# Fitting a minibinder to a UPF0033 domain

A phenylalanine sits on a strand of our target, a UPF0033 domain-containing protein from the Terrabacteria group, beside a helical stretch rich in acidic side chains.

Target sequence: MKKIDVSGKDCPVPLLTLQKTLGDCLDGEEIELTFTCPEAVETLPNYCDQNHLQITNFEQHDNGAWTISIQK

Starting 80-residue minibinder: SIQAIINRHKGRNGALYAMYGAIIEYRYERGRAAGLSREETMRRIRRLIRRYKRRFLSQISEEDRRDAERFFDEVERLLQ

Folding the sequences together gives this model.
Amino acid sequence: MKKIDVSGKDCPVPLLTLQKTLGDCLDGEEIELTFTCPEAVETLPNYCDQNHLQITNFEQHDNGAWTISIQK
Amino acid sequence: SIQAIINRHKGRNGALYAMYGAIIEYRYERGRAAGLSREETMRRIRRLIRRYKRRFLSQISEEDRRDAERFFDEVERLLQ
Repeated sequence: MKKIDVSGKDCPVPLLTLQKTLGDCLDGEEIELTFTCPEAVETLPNYCDQNHLQITNFEQHDNGAWTISIQK
Repeated sequence: SIQAIINRHKGRNGALYAMYGAIIEYRYERGRAAGLSREETMRRIRRLIRRYKRRFLSQISEEDRRDAERFFDEVERLLQ
């Protein structure tokens, strides 16, 4: 499992970070990515769908951040 | 709120409800911020809900389908 926090970073940083992290992942490894850019709420799920990555969790936190969990 | 709707529909599909709820909320806010009328924004939201409902229902068990349909109906009703 890889845990990455890009809270406070503007788009497209969350997407670029997911893409970079996937390059370091083994097949089946999970990524937990925390972000605050609102556009990423749509762009990350869309990227996962287009690239056949399974989303295993999605949460919104009280502080306005989101966490998405993705399995390679 | 959409979060309250998400909380009422938790369970084995809770992550998908949270995801679709967040996307729909984002799209609604984006449309309003871009100056679309409430009616035009809702027209776009209804098309989005139809697409996501179709995708979501194909991903879940038969026994969960009615709850998923209620989720999307509640979200649409809230935003109208």

The binder's second helix lies across this site, from target Phe58 to target Glu42. Each mutant is built on the best design so far, the incumbent, and substitutions are always in the binder. All structures and binding outcomes here are computer predictions, not measurements.

## A18W/R27N/R55Y

Problem: Ala18 rests on target Phe58, Arg27 forms a salt bridge with target Glu42, and Arg55, in helix 3, grazes target Asp49. Is this mutant predicted to at least match the incumbent?

Solution: No, it falls far short, with no reliable binding pose. Crowding at Phe58 and loss of the salt bridge are both plausible causes.

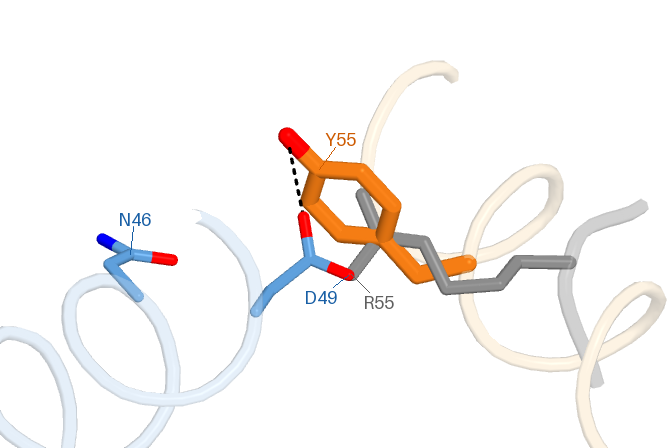
R55Y near target Asn46 and Asp49, with the old side chain gray, the new one orange and target residues blue. Here and below, any dashes link polar atoms that lie close in one sampled model; a bond that most other predictions lack is treated as absent in the text.

## A18Y/M19W/R27N/R55L

Problem: The same positions change, along with Met19, which nestles against target Pro45, Ile55 and Phe58. Is this deleterious to predicted binding?

Solution: Yes, severely. No convincing complex forms, perhaps because the two new rings lack room or because Arg27 is again missing.

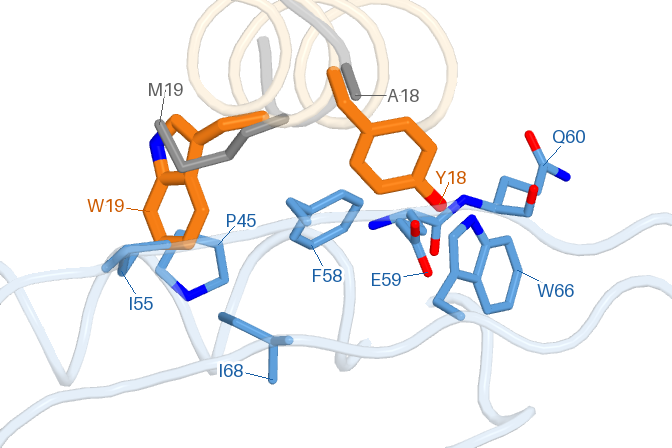
M19W and A18Y, laid onto the earlier design's pose, near target Pro45, Ile55 and Phe58.

## I23A/R55H

Problem: Ile23 touches target Val41, Glu42 and Pro45, while Arg55 just reaches target Asp49. Is modelled binding better or worse?

Solution: Worse. The binder shifts, its His55 hydrogen-bonding to target Asp49 and its Leu16 meeting target Ile55. Ala23 no longer reaches Pro45, and that lost hydrophobic contact may outweigh the gains.

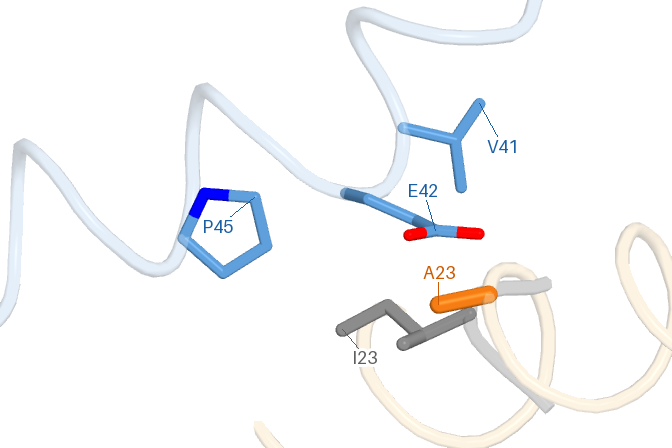
I23A beside target Val41, Glu42 and Pro45.

## Y52K/F56M

Problem: In helix 3, Tyr52 brushes target Asn46 and Phe56 has no lasting target contact. How would you describe the expected impact on binding?

Solution: Strongly positive, and this becomes the incumbent. Lys52 still only brushes Asn46, Met56 stays off the target, and binder Ile23 loses touch with target Glu42. These contacts do not explain the gain.

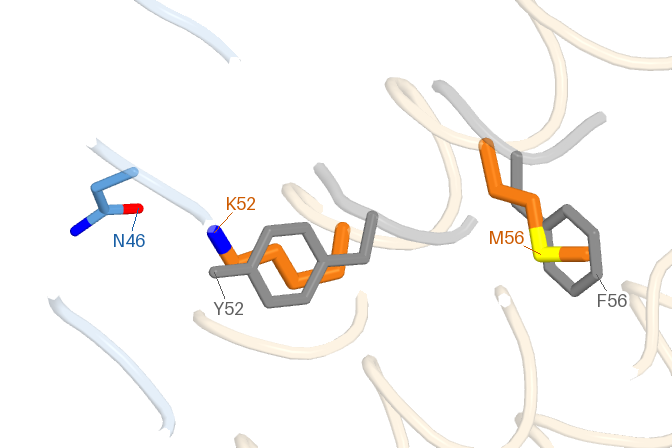
Y52K and F56M with target Asn46.

## G31D/R51E/E69D

Problem: Gly31, Arg51 and Glu69, in helices 2, 3 and 4, do not engage the target. Does the mutant lose or gain predicted affinity?

Solution: It gains, and all three substitutions carry forward. The new residues also stay off the target, leaving the cause unclear.

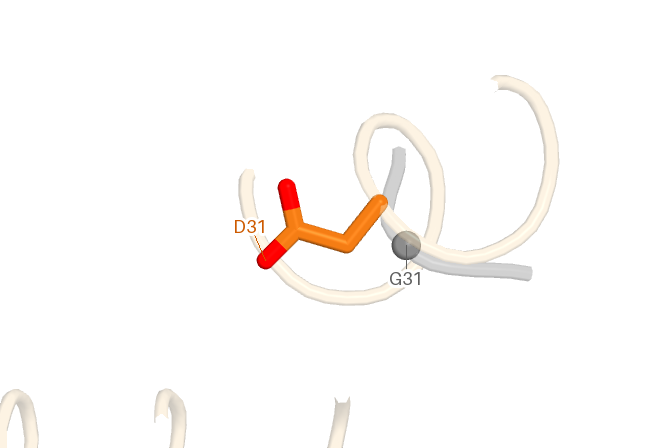
G31D, with no target residue close enough to draw.

## I23F/Y26K

Problem: Ile23 lies against target Val41 and Pro45, and Tyr26 covers target Pro38, Glu39 and Glu42. Is the mutant expected to clear the incumbent's bar?

Solution: No, it misses widely and finds no dependable pose. Lysine might seem suited to this acidic patch, but it probably cannot replace the ring's broad surface, and Phe23 may be too bulky.

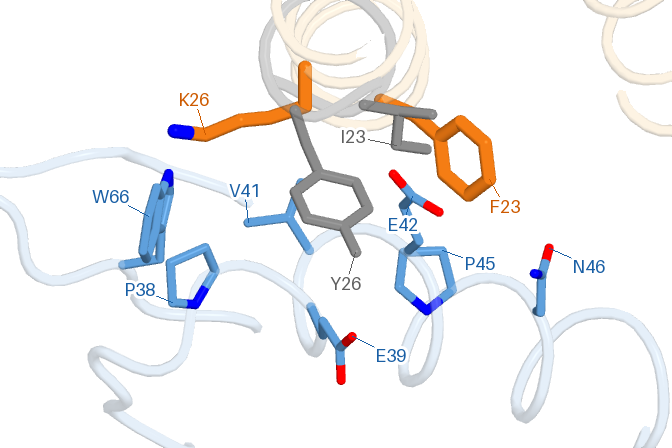
Y26K and I23F facing target Pro38, Glu39, Val41, Glu42 and Pro45.

## I24V/L57H/E62P

Problem: Ile24, Leu57 and Glu62, in helices 2, 3 and 4, lie outside the interface. Does replacing them harm computed binding?

Solution: No, it is about neutral, and the incumbent stays. The replacements make no lasting target contact either, which may be why they are tolerated.

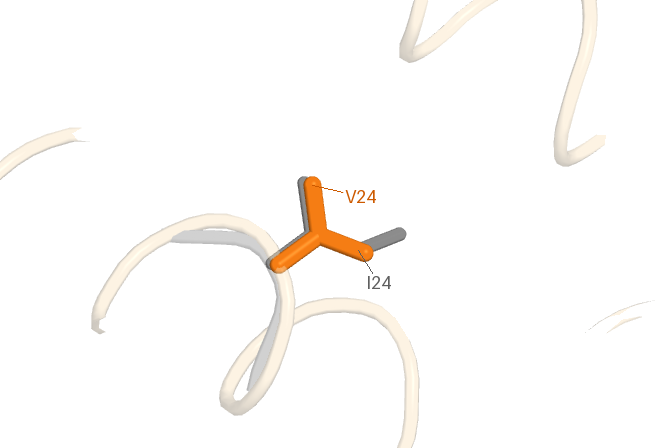
I24V, with no target residue near enough to show.

## A22E/S61P/D69E/D73E

Problem: Ala22 leans on target Phe58, while Ser61 in a loop and Asp69 and Asp73 in helix 4 are off the interface. Is predicted binding better or worse?

Solution: Much worse. Glu22 keeps the Phe58 contact and hydrogen-bonds to target Trp66. Binder Ile23 and Tyr26 add contacts with target Glu42 and Val41, respectively, but binder Ala15 leaves target Asn57. Burying a charge among aromatic rings may cost more than the hydrogen bond repays.

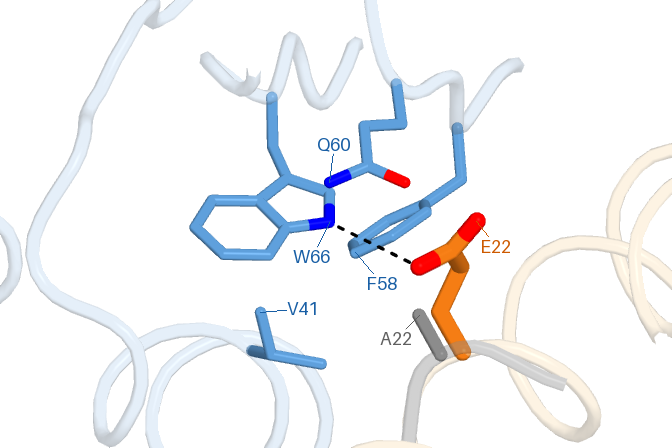
A22E near target Val41, Phe58, Gln60 and Trp66.

## Q3M/I23M/R27P

Problem: Gln3, in helix 1, is clear of the target, Ile23 meets target Val41 and Pro45, and Arg27 pairs with target Glu42. What is the modelled impact on binding?

Solution: Strongly negative. Met3 reaches target Gln60 and Met23 keeps isoleucine's partners, but Pro27 hardly touches Glu42. The incumbent's salt bridge from Arg55 to target Asp49 also disappears. Proline removes a charge and probably distorts helix 2.

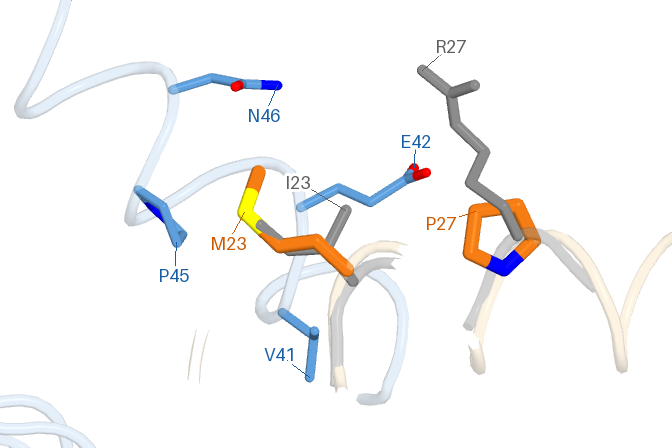
I23M and R27P beside target Val41, Glu42 and Pro45.

## R27K/R55N

Problem: Arg27 and Arg55 form salt bridges with target Glu42 and Asp49, respectively. Is affinity predicted to rise or fall?

Solution: It falls sharply. Lys27 preserves its bridge, binder Lys52 hydrogen-bonds to target Asn46, and binder Ile23 regains Glu42, but the short, neutral Asn55 scarcely reaches Asp49. That broken pair is the likelier cause, though lysine may also be an imperfect stand-in for arginine.

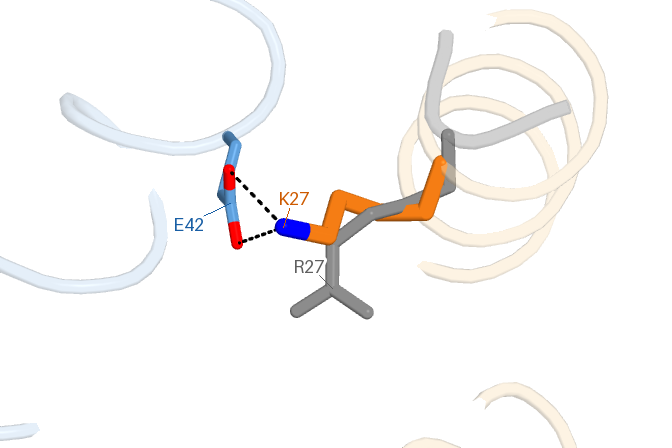
R27K opposite target Glu42.

## I6V/A18T/I24V/E76V

Problem: Ala18 touches target Phe58, while Ile6, Ile24 and Glu76, in helices 1, 2 and 4, have no regular target partner. Is the mutant predicted to be at least as good as the incumbent?

Solution: Yes, it surpasses it, and all four substitutions are kept. Thr18 spans target Phe58 and Glu59, although binder Ala22 loses Phe58. A modestly larger side chain may fit the strand better, but its contribution is not isolated.

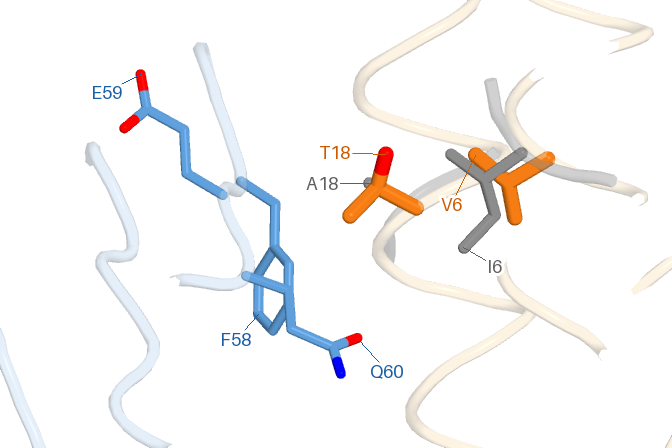
A18T and I6V with target Phe58, Glu59 and Gln60.

## V6I/M19Y/K52Y

Problem: Val6 is off the interface, Met19 sits among target Pro45, Ile55 and Phe58, and Lys52 now hydrogen-bonds to target Asn46. Are these substitutions deleterious to modelled binding?

Solution: Yes, highly, and no trustworthy pose emerges. A rigid ring may not fit where flexible methionine does, and the Asn46 hydrogen bond may be missed too.

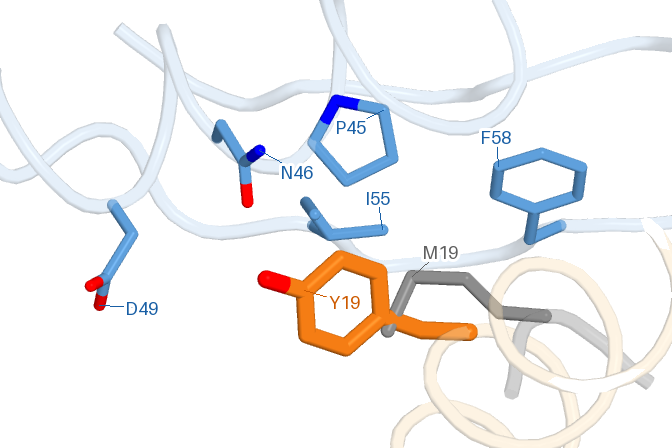
M19Y among target Pro45, Ile55 and Phe58.

## M19L/Y26M

Problem: Met19 contacts target Pro45, Ile55 and Phe58, and Tyr26 contacts target Pro38, Glu39 and Glu42. Should we expect better or worse binding?

Solution: The prediction is far worse. Leu19 retains the same partners, whereas Met26 keeps Pro38 but trades both glutamates for target Val41. This points toward the lost tyrosine, without clearing the branched leucine.

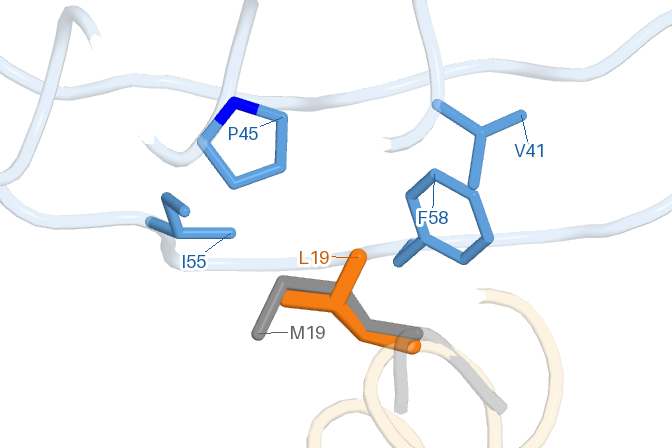
M19L against target Pro45, Ile55 and Phe58.

## T18V/E25P

Problem: Thr18 rests on target Phe58 and Glu59, and Glu25 skims target Gln60. How would you describe the computed effect on binding?

Solution: Very negative, with no credible pose. Valine is close to threonine in size, so a proline disrupting helix 2 is the stronger suspect, though the missing hydroxyl could matter.

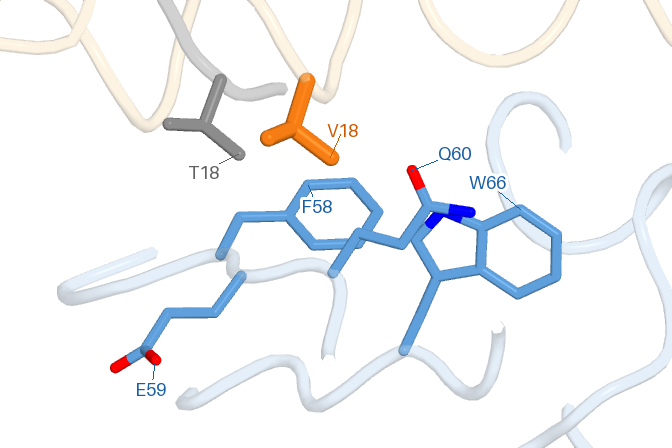
T18V near target Phe58, Glu59, Gln60 and Trp66.

## Y26N/R27L

Problem: Tyr26 lies over target Pro38, Glu39 and Glu42, and Arg27 balances the charge of Glu42. Does the mutant lose or gain predicted affinity?

Solution: It loses a great deal. Asn26 hydrogen-bonds to the Pro38 backbone and touches target Val41, while Leu27 has no lasting partner. Neither engages Glu42, which probably accounts for the loss.

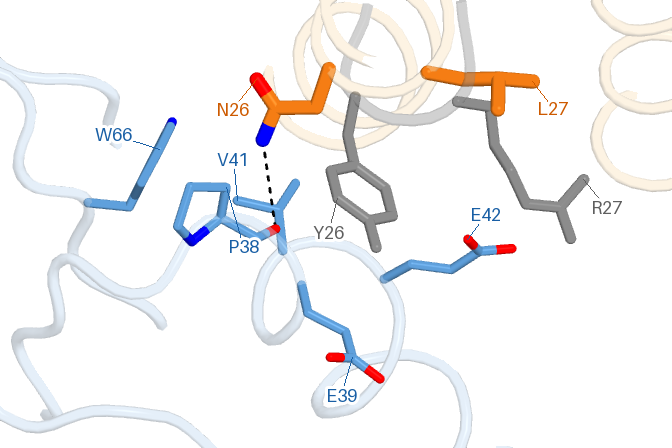
Y26N and R27L near target Pro38, Glu39, Val41 and Glu42.

## A15M/I23L

Problem: Ala15 touches target Asn57, and Ile23 touches target Val41, Glu42 and Pro45. Does modelled binding reach the incumbent's level?

Solution: Yes, it roughly matches, and the incumbent is retained. Met15 stretches along the target from Ile55 to Phe58, and binder Ala22 gains Val41. However, Leu23 keeps only Glu42, binder Met19 leaves target Ile55, and binder Arg27 sits less snugly on Glu42. The gains and losses seem to cancel.

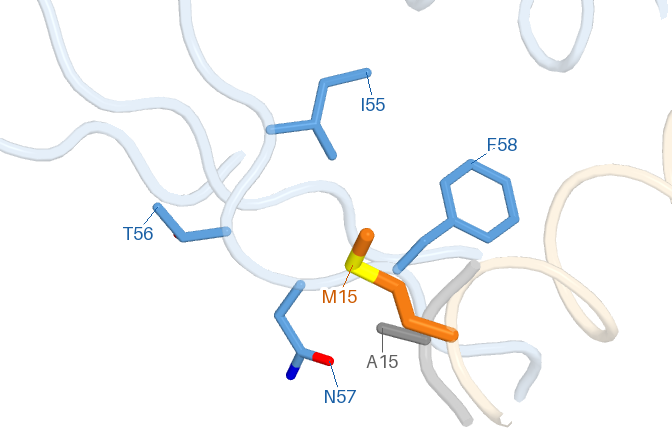
A15M along target Ile55, Thr56, Asn57 and Phe58.

## What this target wants

The best design combines Y52K/F56M, G31D/R51E/E69D and I6V/A18T/I24V/E76V, and is predicted to bind far better than the start.

Its sequence: SIQAIVNRHKGRNGALYTMYGAIVEYRYERDRAAGLSREETMRRIRRLIREKKRRMLSQISEEDRRDADRFFDEVVRLLQ

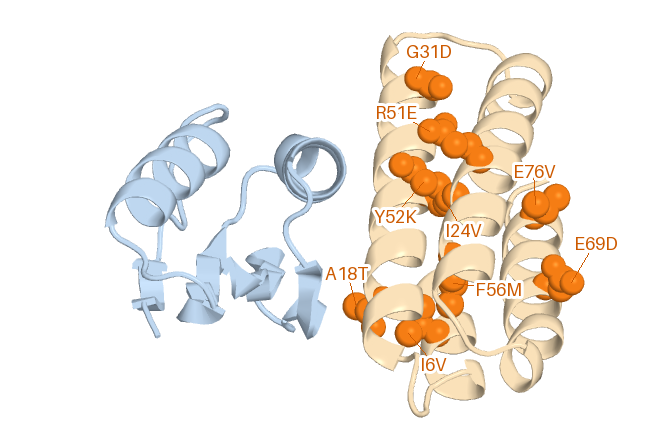
The final complex, with the target pale blue, the binder pale orange and side chains that differ from the start as orange spheres.

Every mutant carries several substitutions, so preferences at single positions are inferences. Along binder helix 2, the predictions favor a compact residue such as Thr18 against target Phe58, flexible Met19 among target Pro45, Ile55 and Phe58, and aliphatic Ile23 over target Val41 and Pro45. Binder Ala15 meets target Asn57, where methionine also appears to fit.

On the acidic side, they favor binder Tyr26 across target Pro38, Glu39 and Glu42, and long, positive side chains: binder Arg27, Lys52 and Arg55 for target Glu42, Asn46 and Asp49, respectively. Substitutions away from the interface can also improve predicted binding.

The predictions disfavor mutants with aromatic rings at binder positions 18, 19 or 23, glutamate at 22, or proline within helix 2, as well as those that give up Tyr26 or either salt bridge.